The target was leucyl/phenylalanyl-tRNA--protein transferase from Bacteroidota.

Target sequence: MPYRLNPNTLDFPPVQYADEDGLLAVGGDLSEERIIKAYKNGIFPWYSDYSPILWWSPDPRFVILPNNFKFAKSLRPILRKQEFKVTFNKAFERVMQHCKMAYRPDQEGTWITSEMQQAFINLHYQGFAHSVEVWKNDKLVGGLYGEIVGTCFFGESMFALENNASKVGFVVLMKNLLANGFEMIDCQVFTEHLSRFGADMIPREEFIERLEKGKEKIFDKENFEKNFNDSAEFIL

Starting nanobody, numbered sequentially along the chain: QLQLVESGGGLVQAGGSMRLSCAASRNLVFYIRGWHRQAPGKQRELVAKILGFFAYYADSVKGRFTISRDNTKNTVYLQMNSLKVEDTAVYYCAAHYKPWGEDYWGQGTQVTVSS

The two are predicted to dock like this:
Amino acid sequence: MPYRLNPNTLDFPPVQYADEDGLLAVGGDLSEERIIKAYKNGIFPWYSDYSPILWWSPDPRFVILPNNFKFAKSLRPILRKQEFKVTFNKAFERVMQHCKMAYRPDQEGTWITSEMQQAFINLHYQGFAHSVEVWKNDKLVGGLYGEIVGTCFFGESMFALENNASKVGFVVLMKNLLANGFEMIDCQVFTEHLSRFGADMIPREEFIERLEKGKEKIFDKENFEKNFNDSAEFIL
Amino acid sequence: QLQLVESGGGLVQAGGSMRLSCAASRNLVFYIRGWHRQAPGKQRELVAKILGFFAYYADSVKGRFTISRDNTKNTVYLQMNSLKVEDTAVYYCAAHYKPWGEDYWGQGTQVTVSS
Repeated sequence: MPYRLNPNTLDFPPVQYADEDGLLAVGGDLSEERIIKAYKNGIFPWYSDYSPILWWSPDPRFVILPNNFKFAKSLRPILRKQEFKVTFNKAFERVMQHCKMAYRPDQEGTWITSEMQQAFINLHYQGFAHSVEVWKNDKLVGGLYGEIVGTCFFGESMFALENNASKVGFVVLMKNLLANGFEMIDCQVFTEHLSRFGADMIPREEFIERLEKGKEKIFDKENFEKNFNDSAEFIL
Repeated sequence: QLQLVESGGGLVQAGGSMRLSCAASRNLVFYIRGWHRQAPGKQRELVAKILGFFAYYADSVKGRFTISRDNTKNTVYLQMNSLKVEDTAVYYCAAHYKPWGEDYWGQGTQVTVSS
């Protein structure tokens, strides 16, 4: 049985208490302070509108390490044409809304609840959550969002309204993260899609060690935003 | 690559019981897993879904159907009790994936409830 969070504290149990499925805890709230504490400890919320808040720390953990990043050769002509413009932190609320709407497996079964949406919007304005926008002809056609702790980027979700838009956004983000000394991209759980970008499983203990080490470096949001580069010359 | 294989369908008398199984080729713990059905001439509809220990049921099956999982076997079950002729449909196993909005579907298994 998962641990029930005490609503009067921000404490989480040690990640080793997660069950075989990676479920660590139930309940608490979506306060900004709790969510930040969770990510700093390798814990993330994921739940549906019919359940309480669920908190996870899987073992093994699915990550991209810098030396393993790759992308399909078929994306190179698309990146070279530069038909997509990619930006950082220009339209977080729109990206979040698109990710919420794109994941509609049934009438009620979205994993991005209205409460989670609002919580992550609040975290964006605090400088914790970040977005990538993919534009074509001045229209938002793709994007993704995630969080940053030190030198770790936590990928949450992405959407594409045109073929390859989210993939282009992801490659541009990755090139900028790596050029700025990022050491780990947390993908949380296995997907075949992200394995094609070089994601692989590592033991949770190793993930936590890397996360703790990465916290020693401070993310310089202003410089990252100012220097964010989507040119084919930089990306290719 | 991810494969979902349903089994357990067939013919059953009204009032009877049947158990459907859905085996996955890999661990689906973080997927919202569920069962949908499509009766002749109707749109596919959600029957039940599960994430962790928390399940949802359509009103038409609540109290009669139970979804469960065995993660050691990568399998999701649908126990169907007190079956009605209206439950006749092709039943599909589905898994819904967090980051990409991709859905995985099985090939379906026919359930026929005779009066």

Nothing here was measured: the structures and all effects on binding are computed predictions, best read as plausible guesses.

The first step made Lys98→Ile/Trp100→Thr in the binder's CDR3. Lys98 had rested against target Trp111, and Trp100 against target Met158 and Leu194. The variant ranked lower than the start and was set aside. It could not be placed reliably on the target. Losing the large tryptophan ring was a plausible cause, although the two substitutions could not be judged separately.

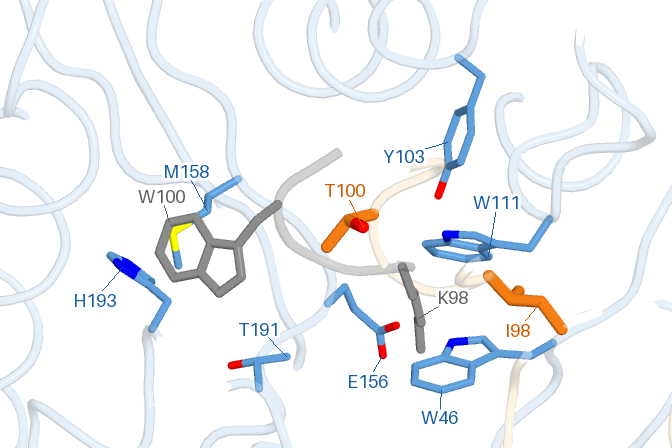
Lys98→Ile/Trp100→Thr, with old side chains in gray, new ones in orange and target residues, including Trp111 and Met158, in blue. Throughout, dashed lines are the polar contacts of just the one model drawn; only those that persist from model to model count as bonds in the text.

The second step, Lys98→Asp, reversed the charge of the residue lying against target Trp111. This was predicted to be harmless but no help, so lysine stayed. Aspartate still met Trp111 and added a hydrogen bond to its backbone. The sign of the charge apparently mattered little here.

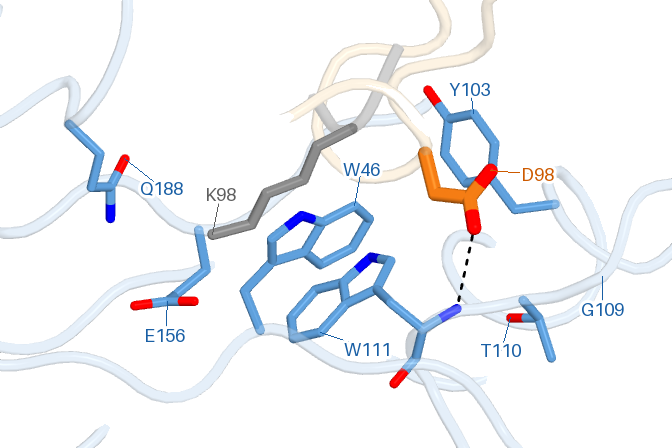
Lys98→Asp beside target Gly109, Thr110 and Trp111.

Lys98→Pro replaced the same neighbor of target Trp111 with a cyclic residue. The result was a far better predicted binder and became the best design so far. Proline touched target Trp46 as well as Trp111. Its compact, uncharged ring probably suited these aromatic surfaces, and its restricted backbone may have steadied CDR3.

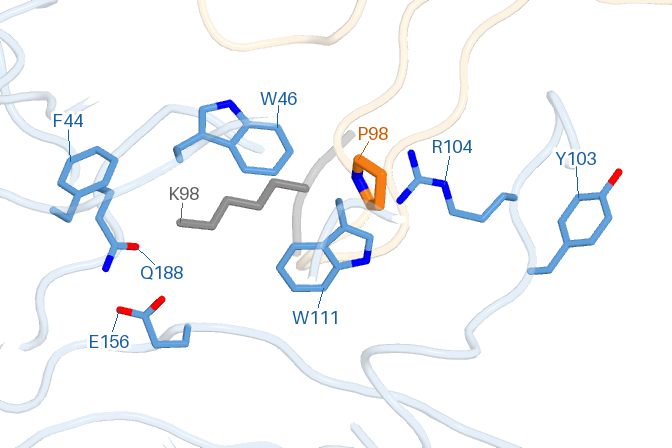
Lys98→Pro among target Trp46, Arg104 and Trp111.

Next came Phe30→Pro/Phe54→Thr. In CDR1, Phe30 had contacted target Trp56, Pro58 and Val189, with a backbone hydrogen bond to Trp46. In CDR2, Phe54 had lain along target Tyr50, Ser51, Pro52 and Leu54. The pair ranked higher, and both were carried forward.

Pro30 kept the hydrogen bond and nestled against target Trp46, Trp56 and Val189, while Thr54 reached only Tyr50 and Ser51. Binder Phe53 gained contact with target Val26 and Leu54, and binder Arg44 formed a salt bridge with target Asp106. Smaller side chains may have let the loops settle, but neither substitution could be credited alone.

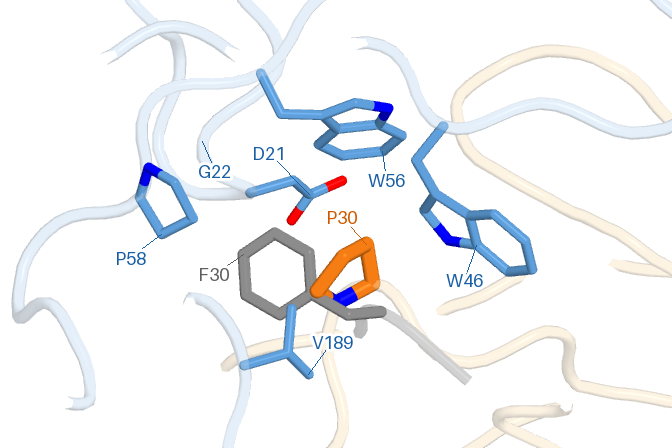
Phe30→Pro with target Trp46, Trp56, Pro58 and Val189.

Gly52→Met added a side chain in CDR2, where glycine had only grazed target Leu23 and Trp56. It was predicted to be very harmful and was dropped. Methionine leaned on target Trp56, but binder Leu51 lost that same partner, and binder Phe53 lost target Val26. The added bulk probably displaced its neighbors, costing more than its own contact supplied.

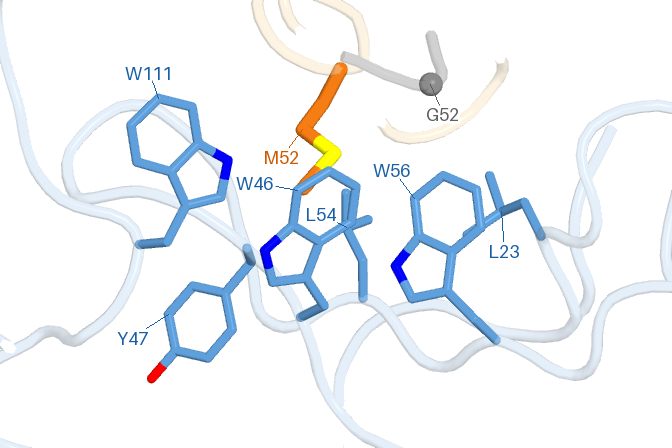
Gly52→Met near target Leu23, Leu54 and Trp56.

The sixth step, Leu51→Val, shortened a CDR2 side chain surrounded by target Trp46, Tyr47, Leu54 and Trp56. This variant ranked far lower, so leucine was retained. No dependable bound structure emerged. Valine is also hydrophobic, but it branches closer to the backbone and may have been unable to reach into this largely aromatic cluster.

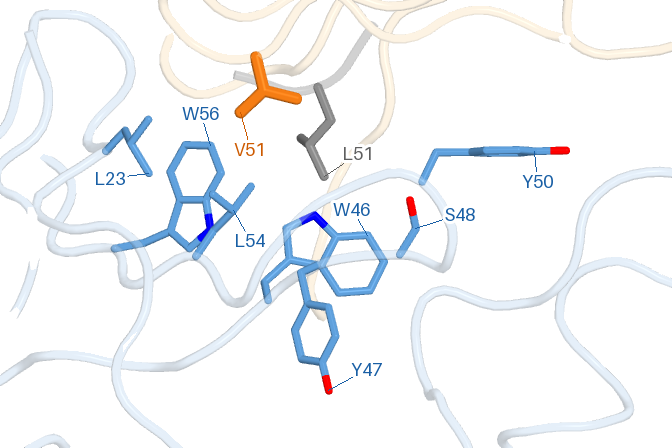
Leu51→Val among target Trp46, Tyr47, Leu54 and Trp56.

Val29→Ile lengthened a CDR1 residue that sat against target Asp21. The ranking hardly moved, and the substitution was not adopted. Isoleucine met the same aspartate and nothing new, suggesting that extra hydrocarbon had little to offer beside this charged group.

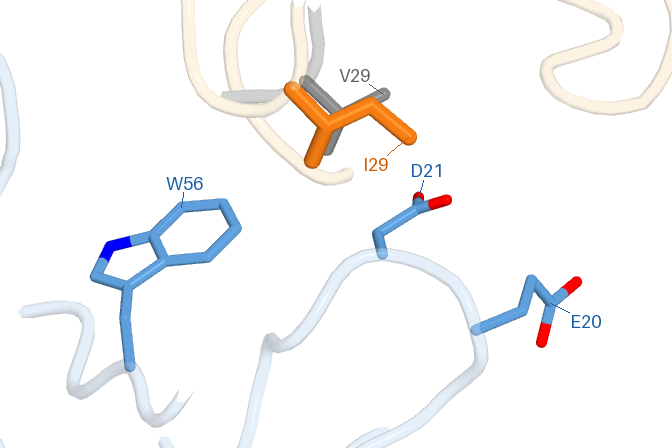
Val29→Ile beside target Glu20, Asp21 and Trp56.

Gly52→Glu/Phe53→Ile altered adjacent CDR2 positions. Gly52 had lain just within reach of target Leu23 and Trp56, while Phe53 had covered target Met1, Pro2, Leu23, Val26 and Leu54. A far poorer predicted binder resulted, and it was discarded. Its position on the target was uncertain. Crowding at position 52 would agree with the methionine result, though a charge in nonpolar surroundings or the missing aromatic ring could also have contributed.

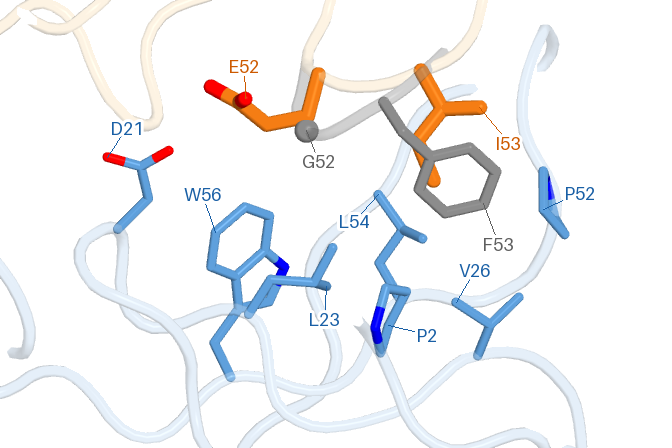
Gly52→Glu/Phe53→Ile with target Pro2, Leu23, Val26, Leu54 and Trp56.

In the ninth step, Val29→Gly removed the side chain that touched target Asp21. This was predicted to be helpful, and glycine joined the best design so far. Gly29 itself only brushed target Asp21 and Trp56, but contacts shifted elsewhere. Binder Leu2 reached target Phe190, binder Leu51 reached target Ser48, and binder Lys49 replaced Arg44 as the salt-bridge partner of target Asp106.

In exchange, binder Pro30 lost its packing against target Trp46, and binder Pro99 its backbone hydrogen bond with target Met158. The benefit was probably indirect, with glycine's small size or flexibility allowing the nanobody to seat differently.

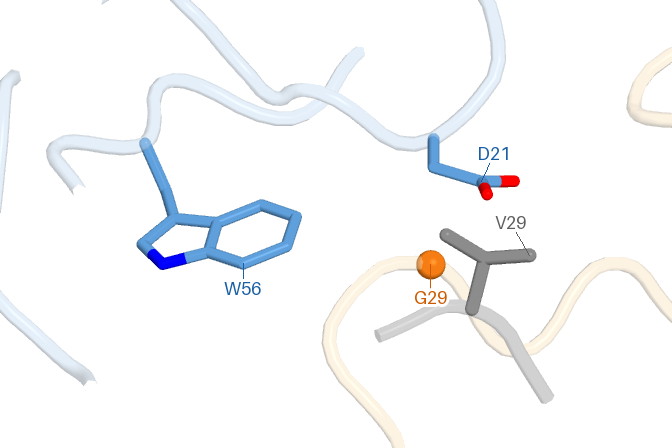
Val29→Gly next to target Asp21 and Trp56.

Tyr97→Asp exchanged a CDR3 ring that had pressed against target Trp46 and Val189 for a short acid. The variant ranked lower and was not kept. Aspartate scarcely reached those residues or target Thr191. Target Trp46 also lost contact with binder Ile32 and Leu51, and binder Pro30 traded its hydrogen bond to that tryptophan for packing. A large ring at position 97 seemed to support the whole arrangement.

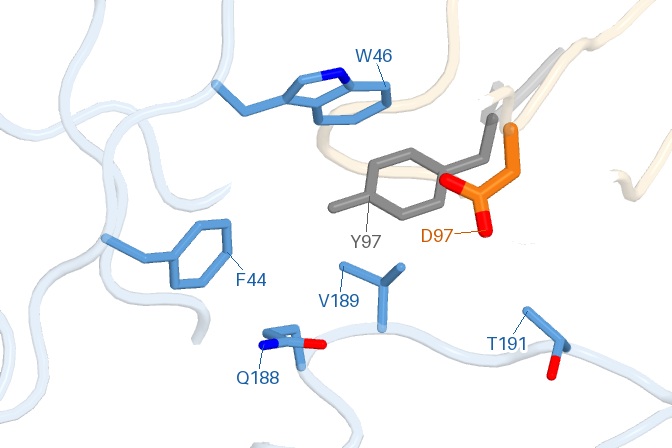
Tyr97→Asp near target Trp46, Val189 and Thr191.

Pro30→Arg followed, at the CDR1 residue that touched target Trp56 and Val189 and made a backbone hydrogen bond to Trp46. It gave a much poorer predicted binder, and proline stayed. Arginine lay against target Phe44, Trp46 and Trp56. Despite new contacts with target Thr191 and His193, binder Leu2, Phe53 and Trp100 lost their respective links to target Phe190, Leu23 and Cys187. Fitting a long, charged chain into this nonpolar patch probably shifted the wider interface.

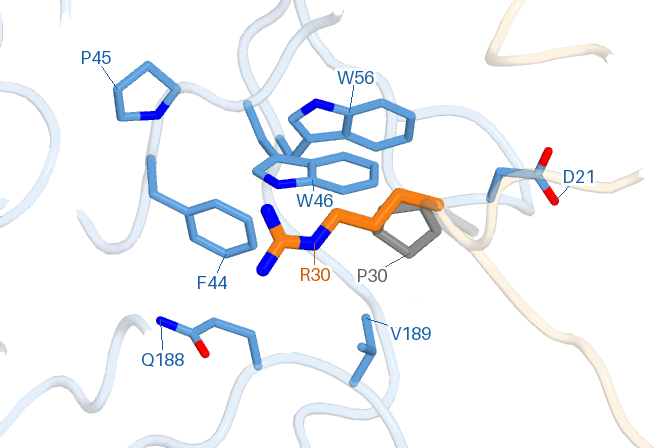
Pro30→Arg among target Phe44, Trp46, Trp56 and Val189.

The twelfth step made Pro99→Glu/Tyr104→Phe in CDR3. Pro99 had contacted target Trp46 and Trp111, with a backbone hydrogen bond to Ser157. Tyr104 had leaned on target Glu192 and hydrogen-bonded to its backbone. Together the substitutions were predicted to be harmful, and neither was retained.

Glu99 kept target Trp46 and Ser157 and added a backbone hydrogen bond with Met158, but it left Trp111 and sat near the negative Glu156. Phe104 touched target Phe190 and Glu192 but had no hydroxyl for hydrogen bonding. Binder Glu102 also came close to target Glu192. Charge repulsion, the lost hydrogen bond or both could have been responsible.

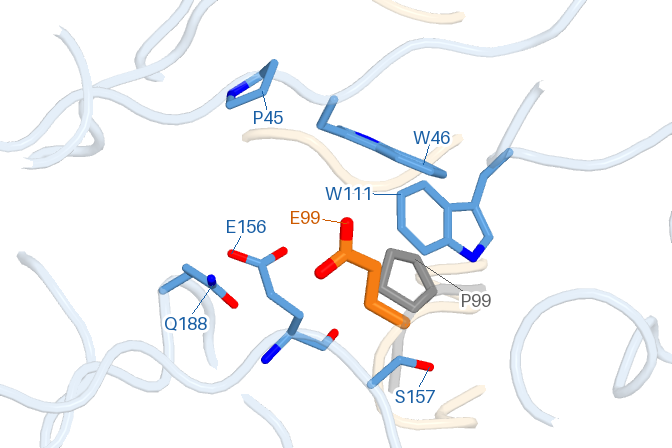
Pro99→Glu with target Trp46, Trp111, Glu156 and Ser157.

Thr54→Val swapped a hydroxyl for a methyl group where CDR2 met target Tyr50 and Ser51. The variant ranked about level with the best design so far, which kept threonine. Valine touched only Ser51, while binder Phe53 gained target Met1 and binder Leu51 lost target Ser48. The hydroxyl therefore appeared dispensable.

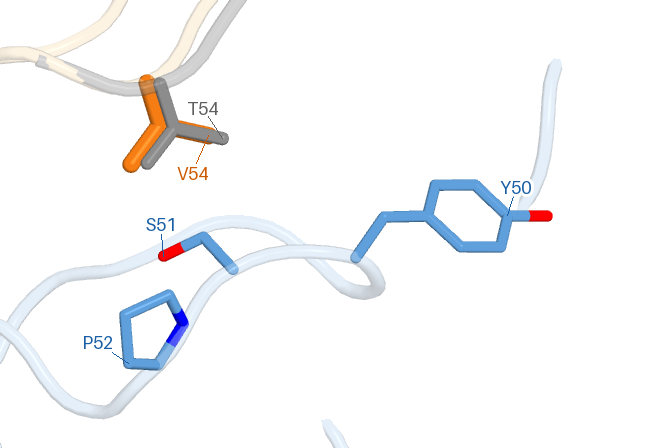
Thr54→Val beside target Tyr50, Ser51 and Pro52.

Lys49→Arg/Tyr97→Trp enlarged two residues. Lys49 in CDR2 had touched target Tyr50 and formed salt bridges with Asp106 and Glu108, while Tyr97 had rested on target Trp46 and Val189. The pair was predicted to be roughly neutral and was left out.

Arg49 hydrogen-bonded to target Tyr50 but gave up the salt bridges, and Trp97 kept the tyrosine's partners. Nearby, binder Pro99 regained its backbone bond with target Met158, while binder Trp100 lost its bond to target Cys187. Gains and losses may have cancelled, with either aromatic ring able to fill position 97.

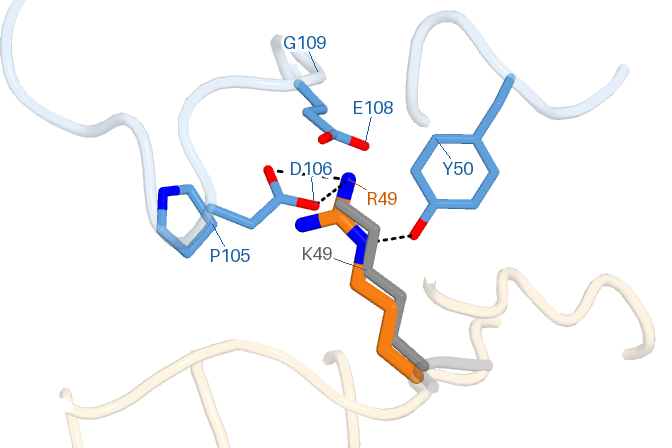
Lys49→Arg near target Tyr50, Asp106 and Glu108.

Gly29→Val/Pro98→Glu restored valine where glycine had skimmed target Asp21 and Trp56, and replaced the proline lying against target Trp46, Arg104 and Trp111. This combination ranked far lower and was rejected. The modelled complex was too uncertain for contacts to explain why. Both substitutions removed residues that had helped individually, so losing glycine and proline was a likelier cause than the new charge alone, especially as aspartate had matched lysine at position 98.

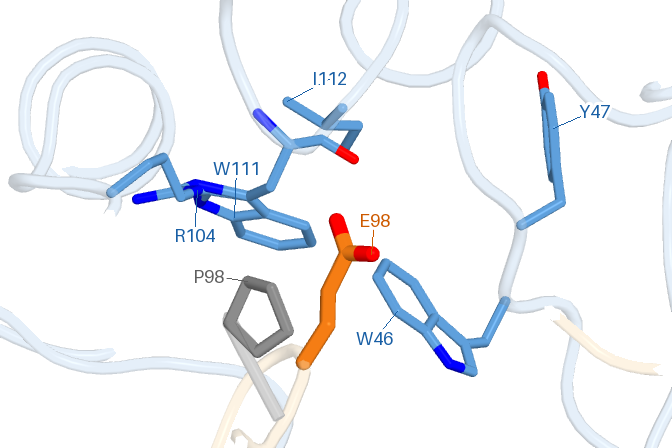
Pro98→Glu, with the variant laid onto the earlier design's pose, beside target Trp46, Arg104 and Trp111.

The best design overall came from the ninth step. It carried Val29→Gly/Phe30→Pro/Phe54→Thr/Lys98→Pro and was a far better predicted binder than the start, with a confidently modelled interface.

Its sequence: QLQLVESGGGLVQAGGSMRLSCAASRNLGPYIRGWHRQAPGKQRELVAKILGFTAYYADSVKGRFTISRDNTKNTVYLQMNSLKVEDTAVYYCAAHYPPWGEDYWGQGTQVTVSS

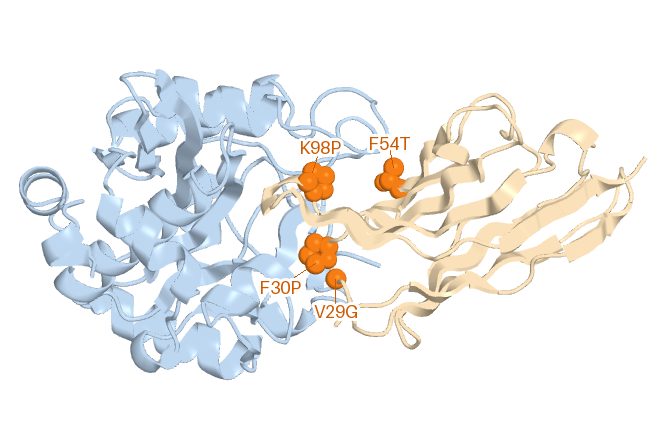
The whole final complex, with the target in pale blue, the binder in pale orange and side chains that differ from the start as orange spheres.

Against this target, the predictions favored a close, mostly nonpolar fit around its Trp46, Trp56 and Trp111. On the binder, that meant proline at 98, which gave the largest gain, leucine at 51 and an aromatic ring at 97. They also favored glycine at 29 and 52, probably to let neighboring residues settle. Proline at 30 and threonine at 54 helped as a pair, and valine served about equally at 54.

Around that core, binder Phe53 covered the target patch at Leu23 and Val26, binder Pro99 met target Trp46 and Trp111, and binder Trp100 lay against target Met158 and Leu194. Binder Tyr104 added a hydrogen bond to the backbone of target Glu192. The predictions favored keeping these residues, although each was changed only alongside another.

They disfavored bulk at binder position 52, a shorter side chain at 51, and charged replacements for the rings at 30 and 97, and probably at 98 and 99. An added contact was not enough to raise predicted affinity when the surrounding residues lost their fit.